Client: My target is an AfsR/SARP family transcriptional regulator from Micromonospora echinofusca: MEDRLEAELACGRHREITPELEILTATEPLRERLCHQFMLALYRSGRQVDALRVYRRTREALIDGLGLEPGRSLQELQHRILEHDTKIQVPALVG

The starting design is an 87-residue minibinder: RRRRFRRALRRLRRYRFSDFPEEDREAFREYVDIVDAGREPSPEVTNNGEYALYRLMYLANGGEYADIESSDDLREIYDAVRRLYND

Predicted starting complex, target first:
Amino acid sequence: MEDRLEAELACGRHREITPELEILTATEPLRERLCHQFMLALYRSGRQVDALRVYRRTREALIDGLGLEPGRSLQELQHRILEHDTKIQVPALVG
Amino acid sequence: RRRRFRRALRRLRRYRFSDFPEEDREAFREYVDIVDAGREPSPEVTNNGEYALYRLMYLANGGEYADIESSDDLREIYDAVRRLYND
Repeated sequence: MEDRLEAELACGRHREITPELEILTATEPLRERLCHQFMLALYRSGRQVDALRVYRRTREALIDGLGLEPGRSLQELQHRILEHDTKIQVPALVG
Repeated sequence: RRRRFRRALRRLRRYRFSDFPEEDREAFREYVDIVDAGREPSPEVTNNGEYALYRLMYLANGGEYADIESSDDLREIYDAVRRLYND
């Protein structure tokens, strides 16, 4: 299942699989690979705020259910979304 | 409890609006211009403005996520950025 969804993402079918990913992640909120795929599909669909909400919901579920923070892959995707996958530099603080 | 969020918000307040990326400034300005004119922004304009708030908090804090947990948190960020915008 997750391998098929990964292949569909690689083929640019992010809009087509988004409804399926919404159901799957609601059913199994602790499966980080599914959540990563959903966030990526949402991001590629121009729904960046929704992708950030998925990250927060998943983090809350992992902490509440397992006492764990999200894995590195999921955290890196969240950072890439916030960086807008561009090289926008953080403004320097004035001392 | 919310020590990370408060620290992040304090750091955001030390910026000038002109310090922020042009894309984020434009998204925020478009939202504010519509609301100040007494109109309701489209869902797209609202989403772009909200995304800008997330990004500005992240960028002002050295690329660290500040645990934005609620609409109240977003409201506080909005008020802070609005204050910078009006300066």

What does the site look like?

Consultant: Every structure and binding outcome here is computed, not measured. The mostly helical target site includes hydrophobic V49, L52, I81 and L82, basic R53 and R56, polar Q48, Q78 and H84, and acidic E83. The binder meets it with E50, Y51, Y54, R55 and Y58 on helix 3, plus Y65 and E69 in the following loop. Each step modifies the template, meaning the best design so far, and is judged against it.

Client: Does N47→M/Y51→M make a better or a worse binder?

Consultant: A far worse one, by prediction. On binder helix 3, N47 only grazes target V49, but Y51 rests against target Q48 and H84 and hydrogen-bonds to H84 and the I81 backbone. Methionine lacks its ring and hydroxyl, which may be why the variant cannot be placed reliably, though the substitutions aren't separated.

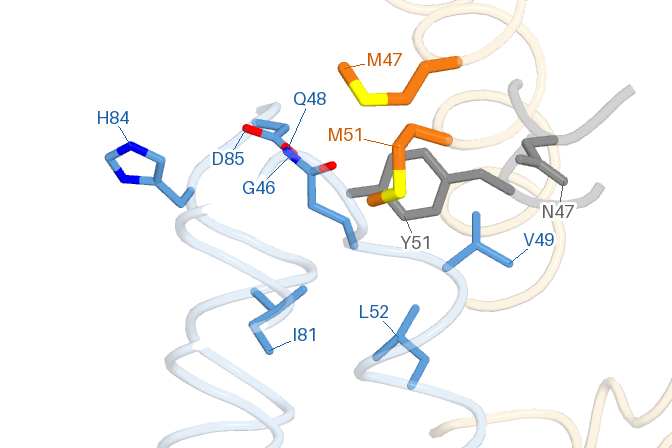
Y51→M/N47→M, with old side chains gray, new ones orange and target residues, including Q48, V49, I81 and H84, blue. Here and below, any dashes link polar atoms that lie close in one sampled model; the text goes by what most predictions agree on, which may be fewer bonds.

Client: Y58→A/L59→M: good idea or bad for binding?

Consultant: Bad; predicted binding drops sharply, with no dependable docking. On helix 3, binder Y58 lies against target L82 and E83 and hydrogen-bonds to E83, while binder L59 has no lasting contact. Shrinking the tyrosine to a methyl group plausibly removes an anchor.

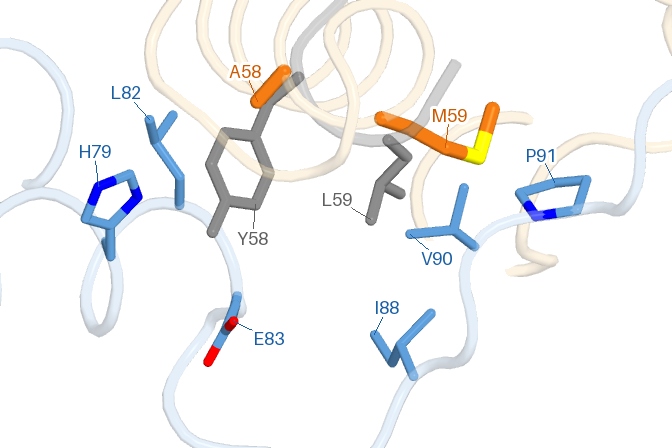
Y58→A/L59→M laid onto the template's pose, near target H79, L82 and E83.

Client: Should I worry about what Y51→H/Y65→H does to binding?

Consultant: Yes, it is predicted to worsen greatly, and no convincing complex emerges. Binder Y65 normally leans on target Q78 and L82. Histidine is aromatic but shorter, so it may reach neither that patch nor the hydrogen-bond partners of binder Y51.

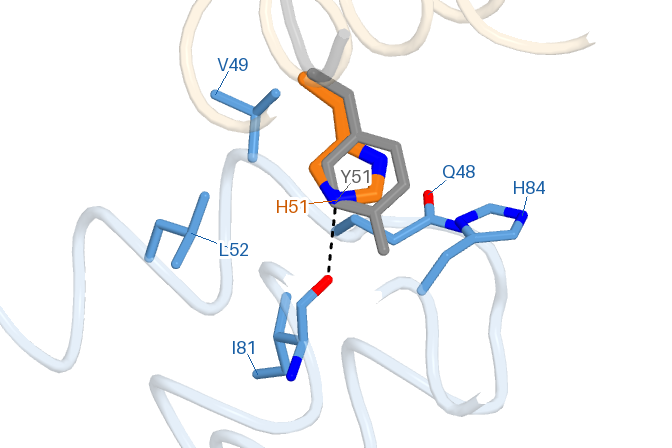
Y51→H beside target Q48, I81 and H84.

Client: Would dropping L59→M alone from the panel mean missing a better binder?

Consultant: Yes, keep it; it is predicted to bind better and becomes the template. Neither side chain touches the target consistently, and binder E50 loses its packing against target V49, so the contacts don't explain the gain. It does point to Y58→A as the trouble in the earlier pair.

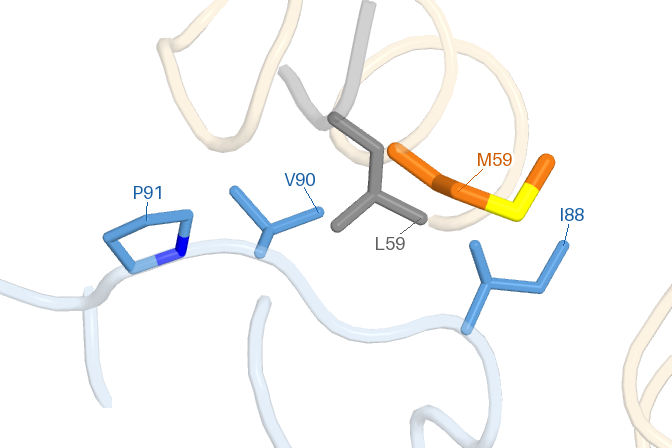
L59→M with target I88, V90 and P91.

Client: Does F20→D/N47→Q/M59→W/E69→D show enhanced affinity over the template?

Consultant: No, modelled affinity is much diminished. In this template, binder N47 hydrogen-bonds to the backbone of target G46, Q48 and V49; the longer glutamine loses the Q48 backbone bond. Binder E69 skims target R56, whereas D69 sits near target E60, a possible repulsion. Binder W59 just brushes target L82, and loop position 20 stays out of contact. Binder D67 gains a salt bridge to target R59, evidently too little to compensate.

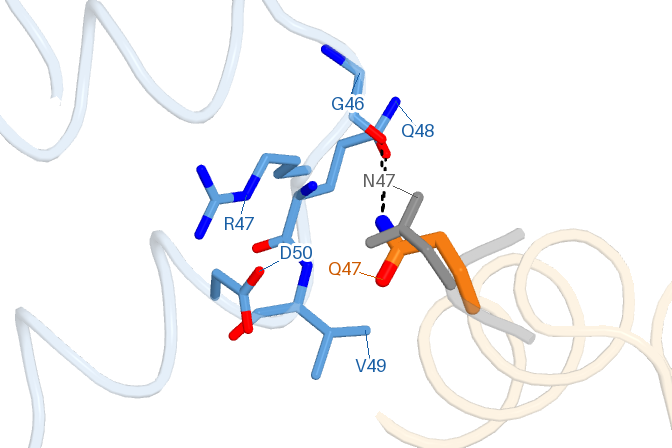
N47→Q beside target G46, R47, Q48 and V49.

Client: Is it correct that Y51→H/R55→L outperforms the template?

Consultant: No, it is expected to underperform badly, with no trustworthy placement. Binder Y51 is again shortened. Binder R55 here lies against target L82 and D85 and hydrogen-bonds to T86 and the D85 backbone, bonds a leucine side chain cannot make. Either loss could matter.

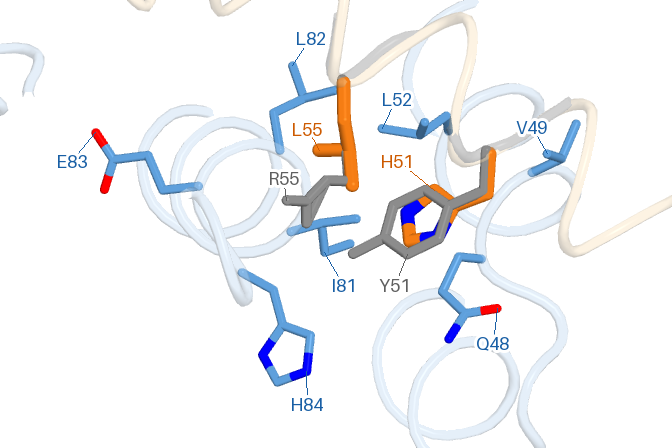
Y51→H/R55→L laid onto the template's pose, near target I81, L82 and H84.

Client: Could you assess whether Y65→D/S71→D gives a better or a worse binder?

Consultant: A better one in the model, and the new template. Binder Y65, by now only skimming target Q78 and L82, becomes an aspartate that hydrogen-bonds to Q78. On helix 4, binder S71 has no regular partner, but D71 forms a salt bridge with target R53. Both carboxylates suit their partners, so either could contribute.

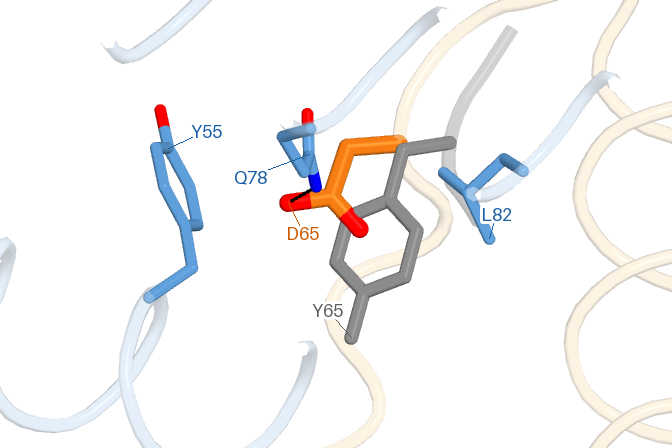
Y65→D beside target Y55, Q78 and L82.

Client: E23→A/E50→R: good idea or bad?

Consultant: Bad; computed binding drops. Binder E50 packs against target V49 and pairs with R53, whereas arginine puts positive charge beside positive charge, a likely penalty. On helix 2, alanine loses binder E23's faint touch on target H84. Elsewhere, binder N47 loses part of its grip and binder R4 nears target R59, although binder D67 gains a salt bridge to target R56.

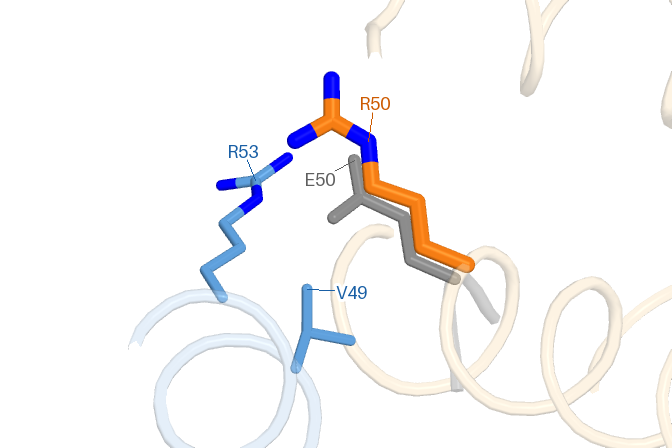
E50→R beside target V49 and R53.

Client: Is Y51→N/Y54→I/Y58→M/D65→Y any cause for worry?

Consultant: Yes, binding is predicted to worsen severely, and the docking becomes uncertain. Binder Y54 covers target V49, L52 and L82, flanked by the binder's Y51 and Y58. Replacing all these rings probably dismantles the interface's centre, while reverting D65 removes the carboxylate bonded to target Q78.

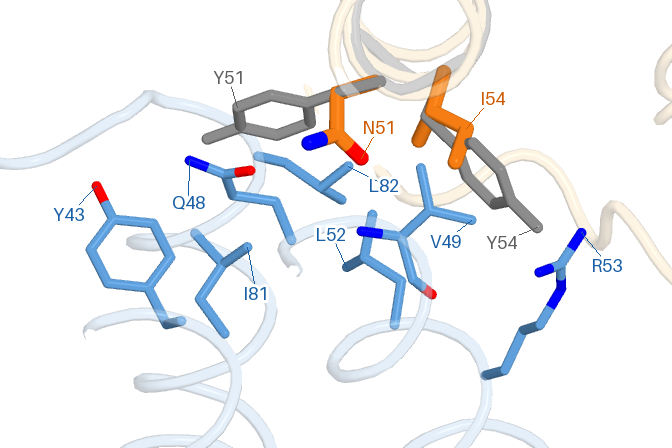
Y51→N/Y54→I laid onto the template's pose, near target V49, L52, I81 and L82.

Client: If I drop Y54→E/G63→T, am I missing a better binder?

Consultant: No, drop it; predicted binding declines steeply. Binder E54 retains target L52 and forms a salt bridge with R56, but no longer covers V49 or L82. Binder loop position 63 grazes target H79 either way. The binder shifts, gaining contacts with target V90 and the L82 backbone but losing its D65 bond to target Q78. A charge pair seems a poor trade for aromatic coverage, though G63→T may contribute.

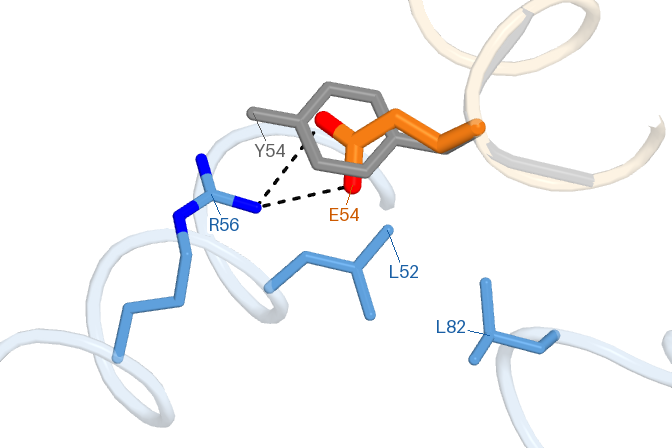
Y54→E with the old binder laid onto the new pose, near target L52, R56 and L82.

Client: Is affinity enhanced with N47→I/E50→L/Y51→K/R55→M?

Consultant: No, expected affinity is greatly diminished, with no credible bound arrangement. Nonpolar side chains cannot reproduce binder N47's hydrogen bonds or E50's salt bridge to target R53, and lysine puts a charge where binder Y51 packs. Binder R55 here only brushes target L82 and H84. No single substitution can be blamed.

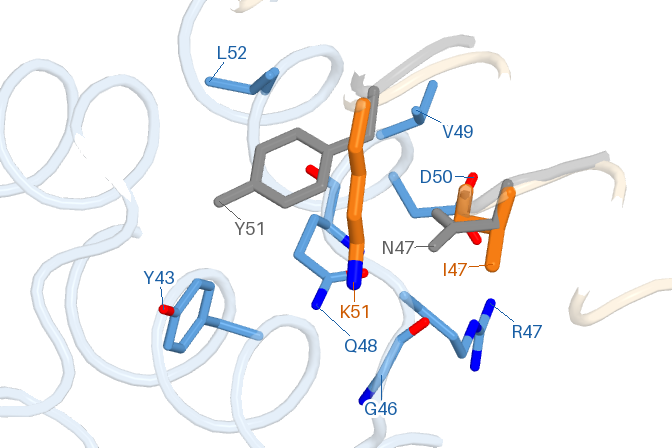
Y51→K/N47→I laid onto the template's pose, near target G46, Q48, V49 and L52.

Client: Is it correct to say R1→S/E50→Q/L56→M/M59→I outperforms the template?

Consultant: Correct, as a prediction, and it becomes the template. Binder Q50 hydrogen-bonds to target R53, replacing the salt bridge and V49 packing, so a negative charge appears dispensable there. Binder R55 gains a bond to the target L82 backbone. Binder position 1, at the terminus, and 56 and 59, on helix 3, have no persistent contact before or after. Credit belongs to the set.

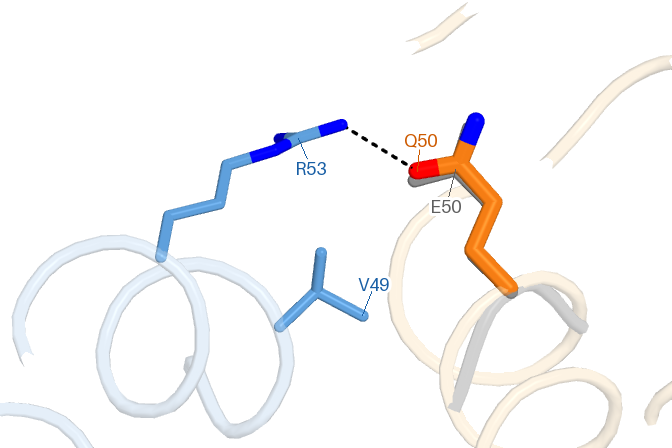
E50→Q beside target V49 and R53.

Client: Does E26→A/I34→D make it better or worse?

Consultant: Neither; modelled binding stays comparable, and the template stands. Both positions lie on binder helix 2 and engage the target in neither version, which probably explains the tolerance.

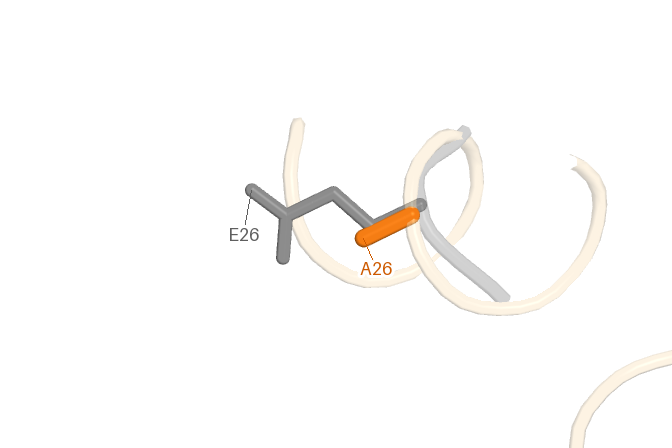
E26→A, with no target residue close enough to draw.

Client: Q50→Y/Y58→N/D65→N/D67→S: good idea or bad?

Consultant: Bad; predicted binding falls a long way, leaving no clear binding mode. Binder Y58 hydrogen-bonds to target H79 and E83 and covers L82, a span asparagine probably cannot manage. The bonds from binder Q50 to target R53 and binder D65 to target Q78 are also at risk, while binder loop residue D67 merely grazes target R59.

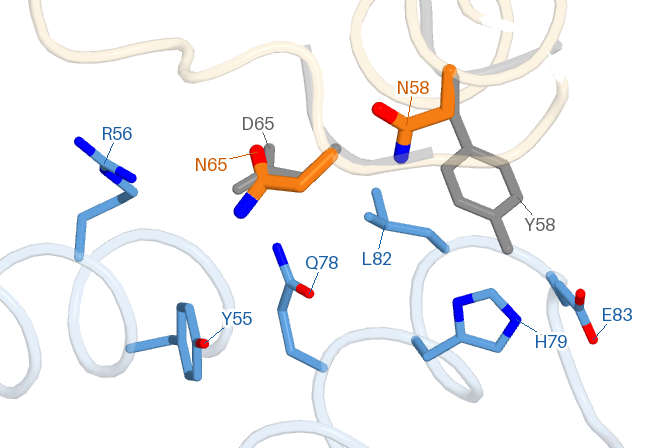
Y58→N/D65→N laid onto the template's pose, near target Q78, H79, L82 and E83.

Client: Need I worry about Q50→W/Y51→S/E69→K/L74→Q?

Consultant: Yes, binding is expected to suffer heavily, and the model settles on no reliable complex. Serine removes binder Y51's ring, and tryptophan replaces the small amide bonded to target R53. Binder E69 lightly touches target R56, which lysine might repel; binder L74, on helix 4, only skims target R53. Their shares of the loss are unresolved.

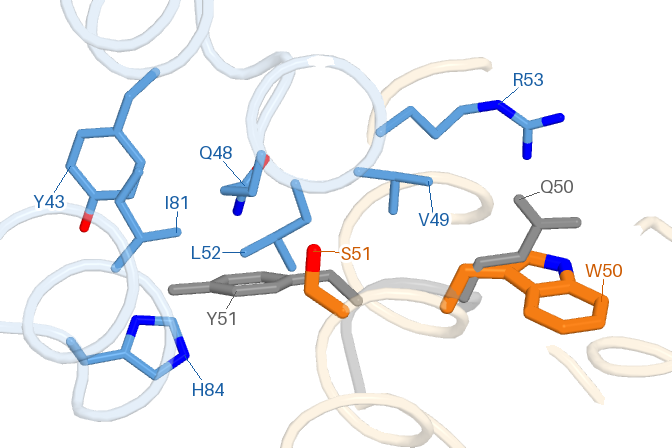
Y51→S/Q50→W beside target Q48, R53, I81 and H84.

Client: Would leaving out Y54→R/R55→K cost me a better binder?

Consultant: No, computed binding declines drastically, and the placement is unreliable. Arginine brings charge onto the hydrophobic patch under binder Y54, near target R53, a likely mismatch. Lysine keeps binder R55's charge but may not preserve its hold on target H84 and the L82 backbone.

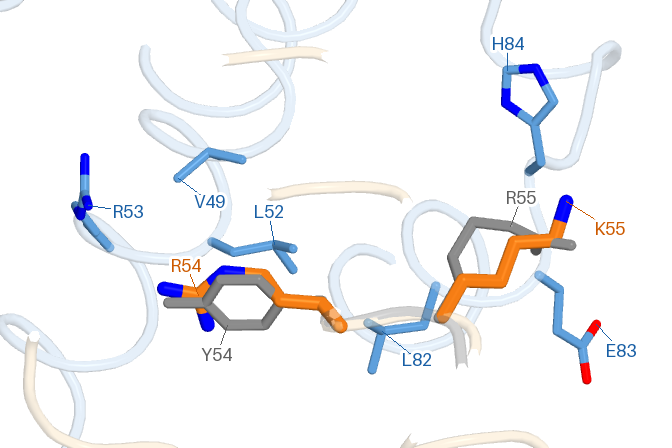
Y54→R/R55→K laid onto the template's pose, near target V49, L52, R53 and L82.

Client: Does R83→D/D87→Q show enhanced affinity?

Consultant: No, predicted affinity is comparable, so the template is unchanged. Binder position 83, on helix 4, and terminal position 87 have no sustained target contact before or after, so their charges seem to matter little.

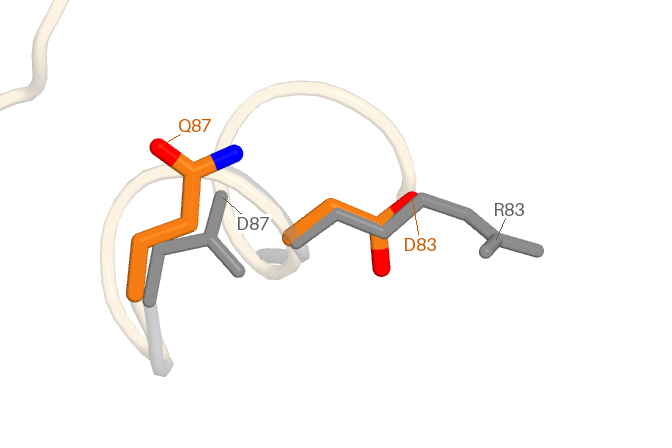
R83→D/D87→Q, with no target residue close enough to draw.

Client: Which design comes out best overall?

Consultant: The one carrying R1→S/E50→Q/L56→M/L59→I/Y65→D/S71→D. Its interface is confidently modelled, and it is predicted to bind far better than the start: SRRRFRRALRRLRRYRFSDFPEEDREAFREYVDIVDAGREPSPEVTNNGQYALYRMMYIANGGEDADIESDDDLREIYDAVRRLYND

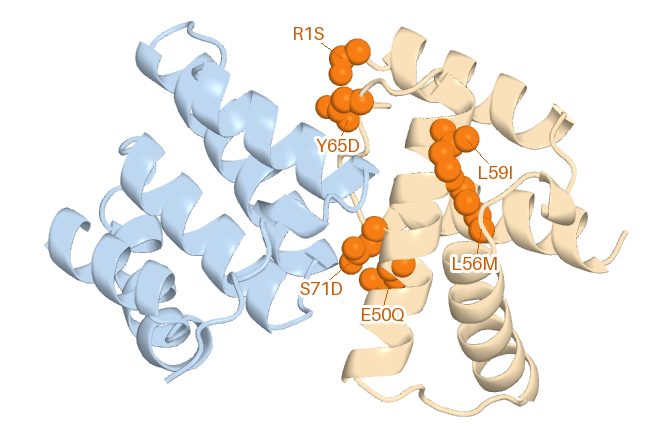
The final complex, with the target pale blue, the binder pale orange and side chains that differ from the start as orange spheres.

Client: So what does this target want from a binder?

Consultant: The predictions favor tyrosines at binder positions 51, 54 and 58, covering target V49, L52, I81 and L82, with the outer rings adding hydrogen bonds. Every variant replacing any of them fares far worse, though always alongside other substitutions.

Around that core they favor matched polar groups: a short amide at binder 47 for the target backbone around Q48, glutamine or glutamate at 50 and aspartate at 71 for target R53, arginine at 55 for the target L82 backbone, and aspartate at 65 for target Q78. They argue against shrinking or charging the aromatic positions, and against placing like charges together, especially a positive side chain beside target R53.